# A helical minibinder against a DUF306 domain-containing protein

The surface covered by the binder on its target, a DUF306 domain-containing protein from Ascidiaceihabitans, centered on a loop bearing two prolines. On one side lay a helix presenting proline, leucine and arginine, and on the other the beginning of a strand. The 76-residue minibinder met this surface with its second and third helices.

Target sequence: MKYLAFVLAFYATACTSDDVSQYDSTADTVWTLVTLDGTPFPAKATLTFPTSGQLAGRAPCNAYRAEQTAPYPAFAAGPILSTKAACPNLPLEQRYLKALGEVTHADITKTTLILTSTNGRTLQFKPDD

Starting binder sequence: SPGVMERLRRFFRENREEFGEYADKYLEFLENKEPEDFSDRQIEGMYDFLEDYILVIEDLRPYAEEFEELLRELAQ

All structures and binding effects described here were predicted, and none was measured. Each design made one substitution in the template, the best binder up to that point.

## 1. Y22->M

Taken on its own, Y22->M appeared to favor predicted binding strongly. In binder helix 2, the tyrosine had rested against target P42 and hydrogen-bonded to the backbone of target A43. Methionine kept the proline contact and gave up the bond, which suggested that a slimmer, flexible side chain suited this spot better than an aromatic ring. The design became the template.

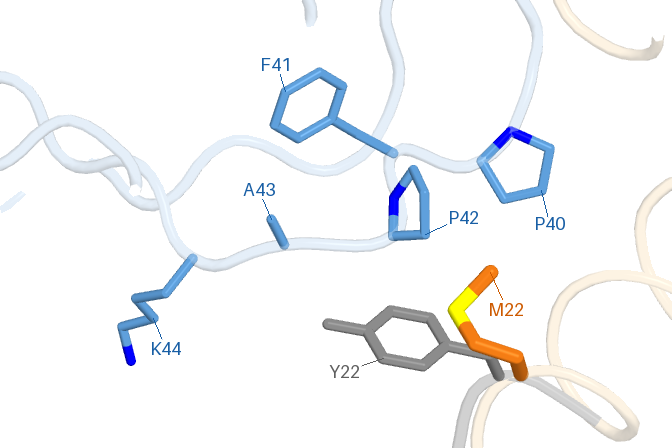
Y22->M beside target P40, P42 and A43, with the old side chain in gray, the new one in orange and target residues in blue. These views use one predicted model apiece and draw its polar contacts as dashes; a bond that most other predictions lack is treated as absent in the text.

## 2. D48->N

According to the model, D48->N likely enhanced binding. This helix 3 position stayed against target R95, but its salt bridge became a hydrogen bond. Binder D52 already paired with the same arginine, so a neutral amide may have preserved a polar contact while easing repulsion between neighboring carboxylates. Binder M22 also gained contact with target P40. The substitution was carried forward.

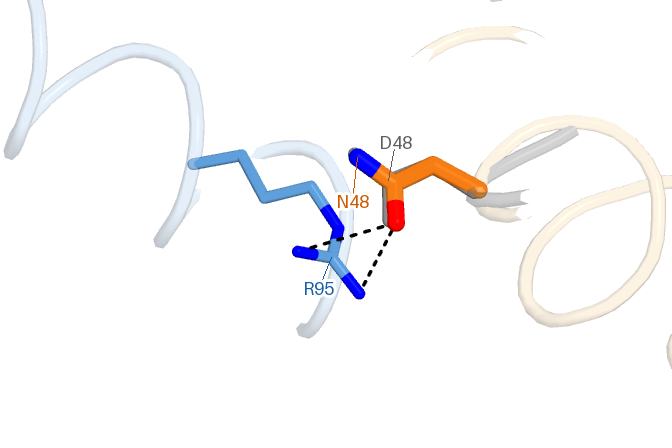
D48->N next to target R95.

## 3. M22->F

By the model's reckoning, the M22->F variant was a much weaker binder than the template. Methionine had reached target P40 and P42, whereas phenylalanine reached only P42. Binder V56 regained a contact with target P88 that had faded since the start, but this did not compensate. As with tyrosine, a rigid ring seemed a poor fit, and M22 stayed.

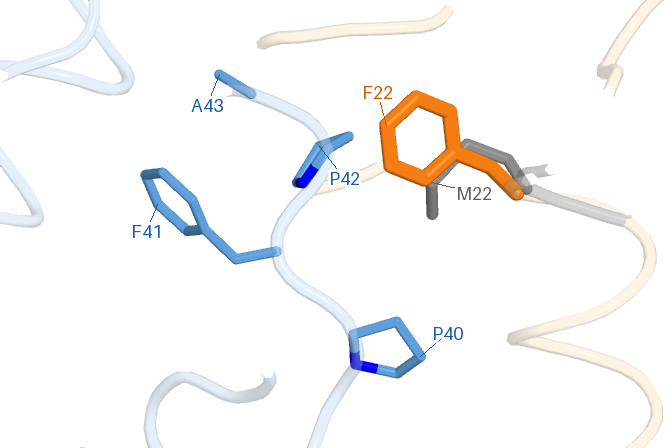
M22->F along target residues P40 to A43.

## 4. F49->L

With F49->L in place, the binder plausibly bound the target worse in the model. Leucine still met target P42 from helix 3, but the surrounding contacts shifted: binder Y53 reached target L92 and binder V56 reached target P88, while binder M22 lost target P40. Aromatic faces often pair well with proline rings, and the branched leucine may have been a poorer partner. F49 was retained.

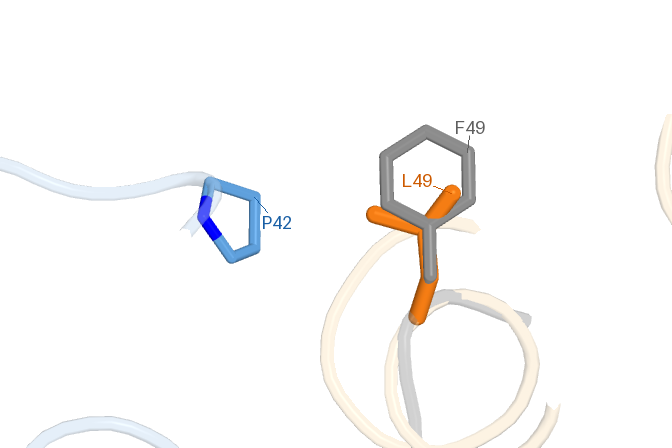
F49->L beside target P42.

## 5. Y53->F

In isolation, Y53->F appeared to disfavor predicted binding strongly. Both rings lay against target P42 from helix 3, and the deleted hydroxyl had made no identified hydrogen bond to the target. The contacts therefore did not explain the loss. The template kept Y53.

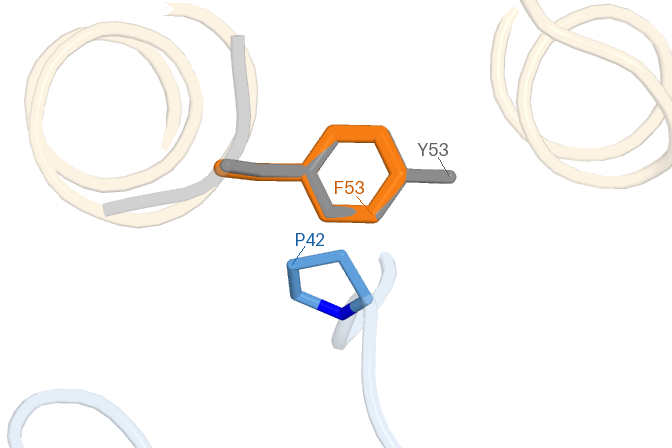
Y53->F beside target P42.

## 6. F29->Y

The model indicated that F29->Y likely diminished binding greatly. The helix 2 ring kept its contacts with target T39 and P40, and now also touched target G38 and hydrogen-bonded to its backbone. Binder Q42 meanwhile traded its packing against target T39 for a backbone hydrogen bond. Desolvating the hydroxyl or disturbing that neighbor may have cost more than the new bonds returned. F29 remained.

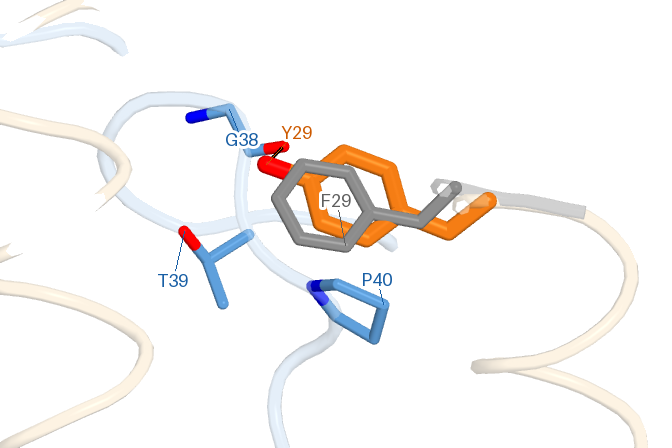
F29->Y with target G38, T39 and P40.

## 7. F49->Y

As modelled, the F49->Y variant was a far weaker binder than the template. Phenylalanine had rested on target P42, but the variant could not be placed reliably on the target, so its contacts were unknown. Together with the leucine result, this hinted at a site suited to a plain, nonpolar ring. The substitution was dropped.

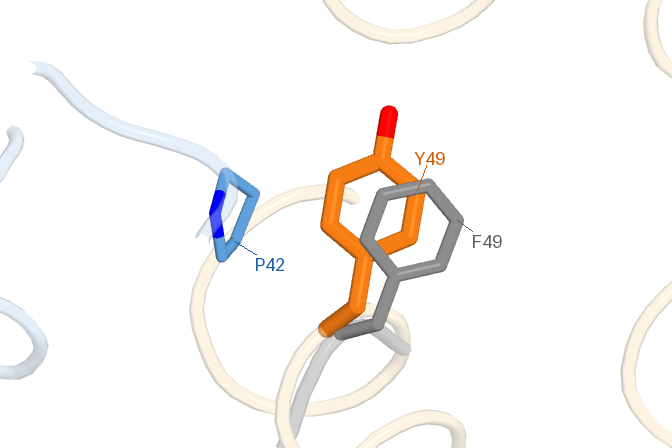
F49->Y near target P42.

## 8. D52->A

With D52->A in place, the binder was predicted to bind much worse. From helix 3, aspartate had touched target P91 and L92 and formed a salt bridge with target R95. Alanine retained only the L92 contact. Losing the charge pair probably mattered, particularly as binder position 48 was now neutral. D52 was kept.

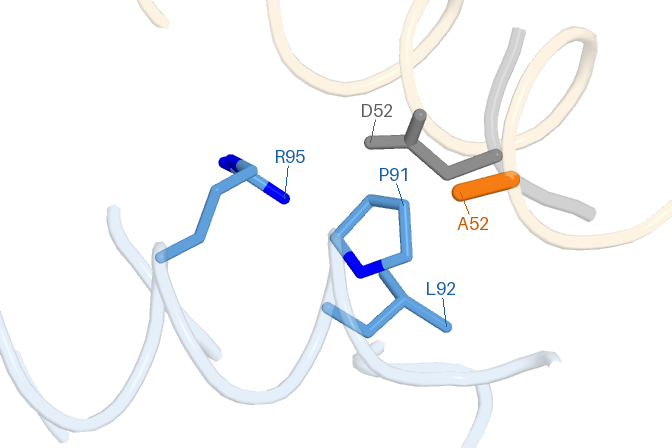
D52->A facing target P91, L92 and R95.

## 9. V56->L

Taken alone, V56->L appeared neutral for predicted binding. In the template this helix 3 valine only grazed target P88, and the longer leucine merely brushed target P88 and P91. The position seemed too peripheral for an extra carbon to count, and the template was unchanged.

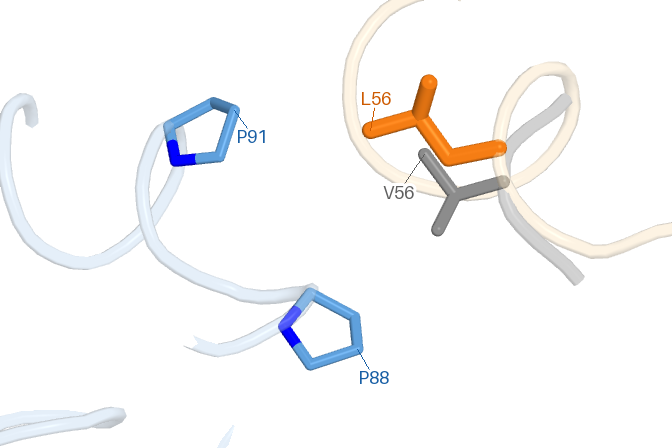
V56->L near target P88 and P91.

## 10. R41->Y

Going by the model, R41->Y likely diminished binding sharply. The helix 3 arginine had lain against target D37 and G120, with a salt bridge to D37 and a hydrogen bond to the target N119 backbone, although it sat near the like charge of target R121. Tyrosine lost the salt bridge, kept the packing and the hydrogen bond, and added contact with R121. This mixed exchange did not by itself explain so large a loss. The design was set aside.

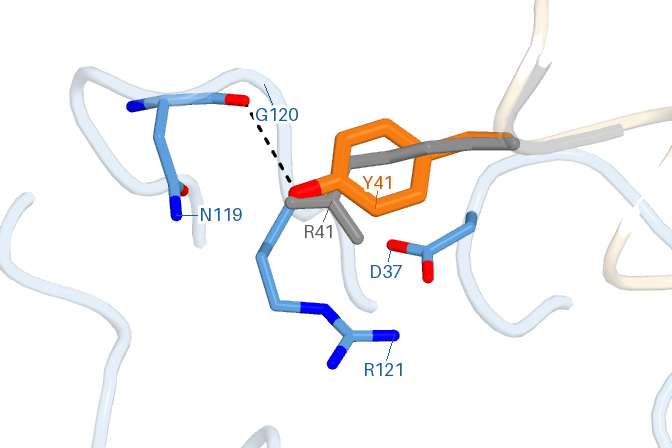
R41->Y among target D37, N119, G120 and R121.

## 11. R41->A

In the model's estimate, the R41->A variant was a weaker binder than the template. Alanine scarcely reached target D37 and made none of the arginine's other interactions, while binder M22 lost touch with target P40. Reduced contact was a plausible cause, though contact alone could not order the variants, since the larger tyrosine had fared worse. Alanine was not adopted.

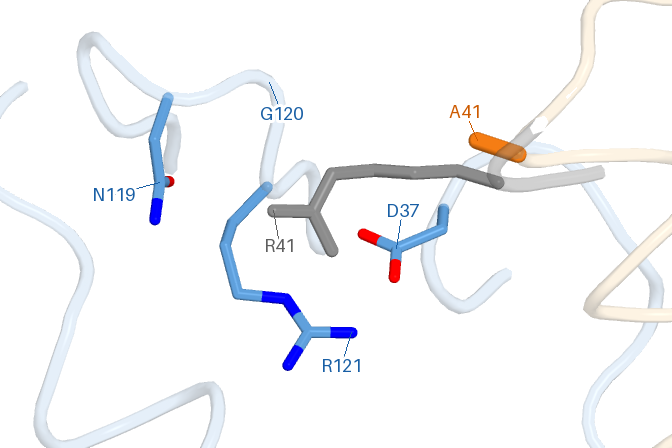
R41->A with target D37, N119, G120 and R121.

## 12. R41->W

With R41->W in place, the modelled binder plausibly bound the target better. Tryptophan spread across target D37, N119, G120 and R121 and preserved the hydrogen bond to the N119 backbone. Both the salt bridge and the nearby like-charge pairing disappeared, but that had also been true of tyrosine. The benefit therefore seemed to lie in the particular fit of the broader indole, including its added packing against N119. This design became the template.

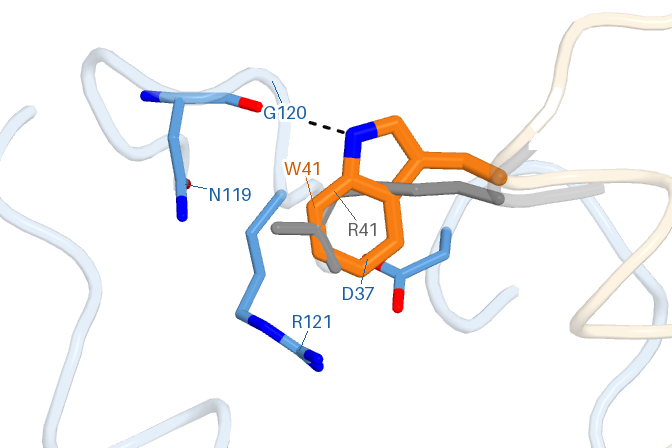
R41->W against target D37, N119, G120 and R121.

## 13. K25->E

By itself, K25->E appeared highly unfavorable to predicted binding. The helix 2 lysine had leaned on target P40, and the glutamate variant yielded no dependable binding arrangement. The shorter hydrocarbon stretch or the reversed charge could have been responsible, but no new contacts were available to tell. K25 stayed.

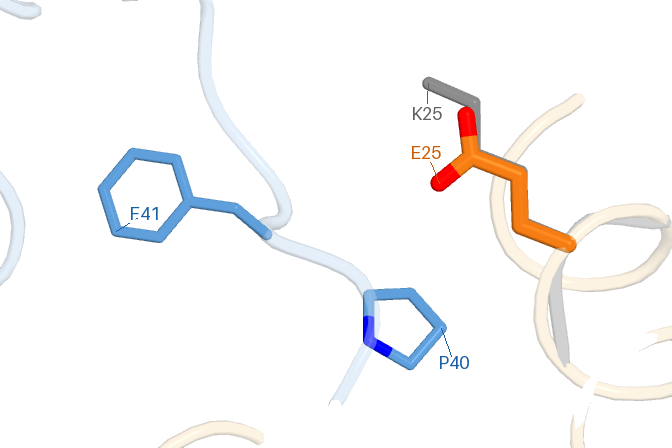
K25->E near target P40 and F41, with the variant laid onto the earlier design's pose.

## 14. Y53->K

From the model's prediction, Y53->K likely weakened binding considerably. Lysine maintained contact with target P42 and added hydrogen bonds to its backbone and to target N89, to no advantage. Since phenylalanine had also done poorly, the position seemed to prefer ring and hydroxyl together, for reasons the contacts left open. Y53 was retained.

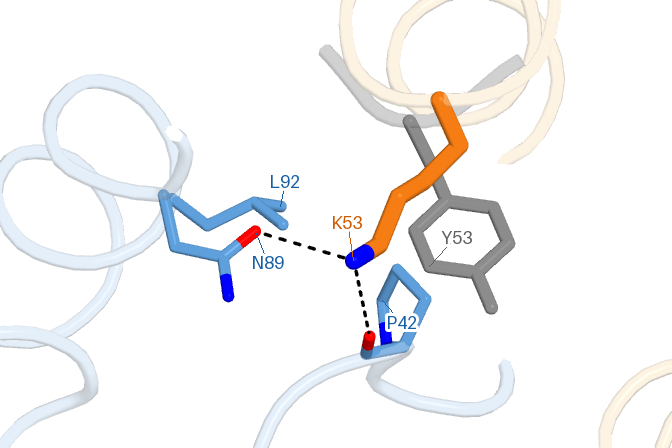
Y53->K with target P42, N89 and L92.

## 15. Y26->I

By the model's reckoning, the Y26->I variant bound far more weakly than the template. Tyrosine had covered target P40 from helix 2, whereas the isoleucine variant's placement was too uncertain to interpret. A beta-branched side chain may have been unable to replace the ring against the proline. The template kept Y26.

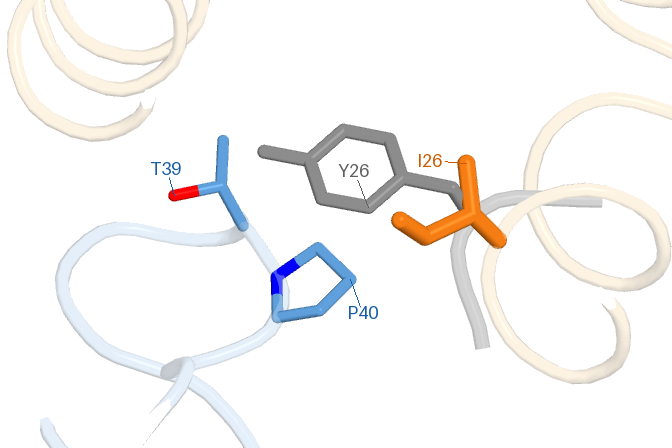
Y26->I near target T39 and P40, with the variant superposed on the earlier design's pose.

## 16. M22->N

With M22->N in place, the binder was expected to bind about as well as before. Asparagine lost target P40 but stayed against target P42 and hydrogen-bonded to its backbone. Binder K25 gained a hydrogen bond to the target F41 backbone, and binder Y53 reached target L92. These gains may have balanced the lost packing, consistent with a position that accepted slender side chains of differing polarity. M22 remained in the template.

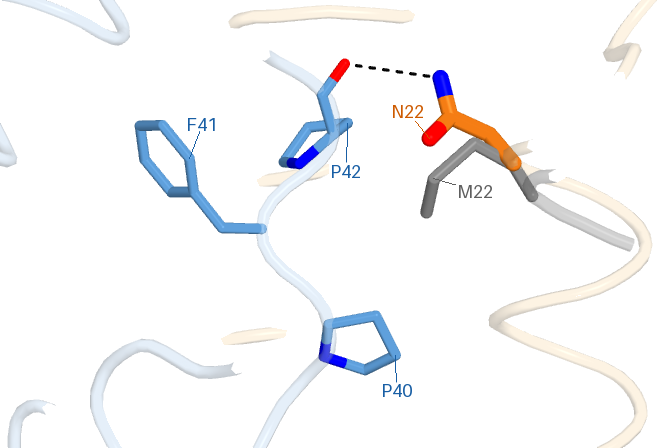
M22->N along target P40, F41 and P42.

## 17. D52->F

On its own, D52->F appeared to disfavor predicted binding heavily. Phenylalanine touched target P91, L92 and R95 but could form no salt bridge, and binder Q42 lost its hydrogen bond to the target G38 backbone. A small and a large nonpolar replacement had now both fared badly, pointing to the carboxylate as the likely key feature. D52 stayed.

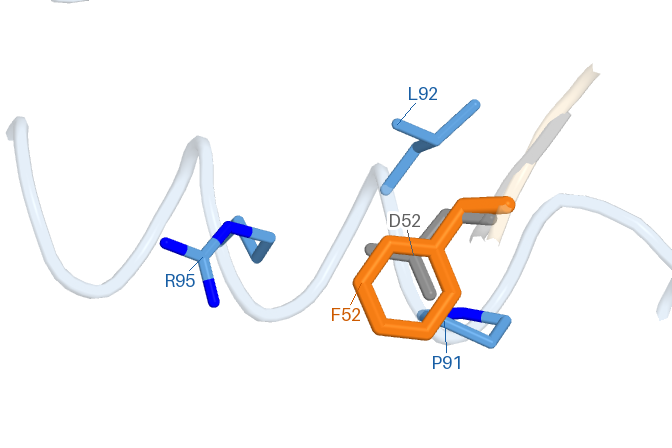
D52->F facing target P91, L92 and R95.

## The resulting binder and the target's preferences

The best binder was design 12, which carried Y22->M + D48->N + R41->W. It was predicted to bind far better than the starting sequence, and its interface was modelled with confidence.

Final binder sequence: SPGVMERLRRFFRENREEFGEMADKYLEFLENKEPEDFSDWQIEGMYNFLEDYILVIEDLRPYAEEFEELLRELAQ

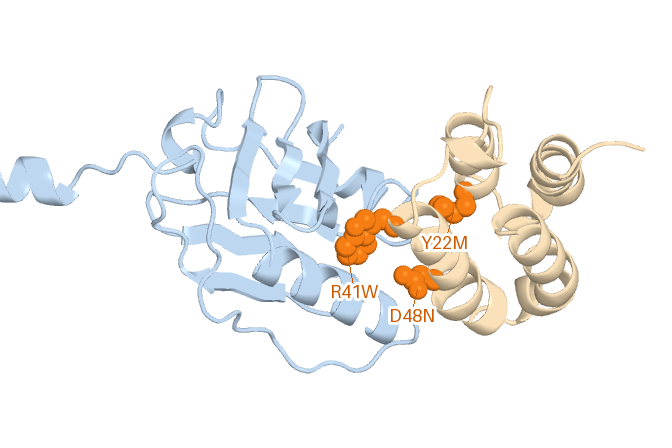
The whole final complex, with the target in pale blue, the binder in pale orange and the side chains that differ from the start as orange spheres.

The predictions favored close packing around the target's two loop prolines, with binder K25, Y26 and F29 against target P40, and binder F49 and Y53 against target P42. Every replacement tried at these five positions lowered predicted binding, even the addition or removal of one hydroxyl. Binder position 22 did best with a slender side chain, methionine or asparagine.

At the target helix, the predictions favored one acidic partner for target R95, binder D52, supported by a neutral amide at binder position 48. On the other flank, they favored tryptophan at binder position 41, spanning target D37 and N119 to R121. Binder Q42 hydrogen-bonded to the target G38 backbone but was never varied, and the peripheral binder position 56 accepted valine or leucine.

The binder changes to avoid, on these predictions, were phenylalanine or tyrosine at 22, glutamate at 25, loss of the ring at 26, 49 or 53, an added hydroxyl at 29 or 49, loss of the hydroxyl at 53, tyrosine or alanine at 41, and a nonpolar residue at 52. Extra hydrogen bonds were an unreliable guide on this surface, where the fit of each side chain seemed to matter more.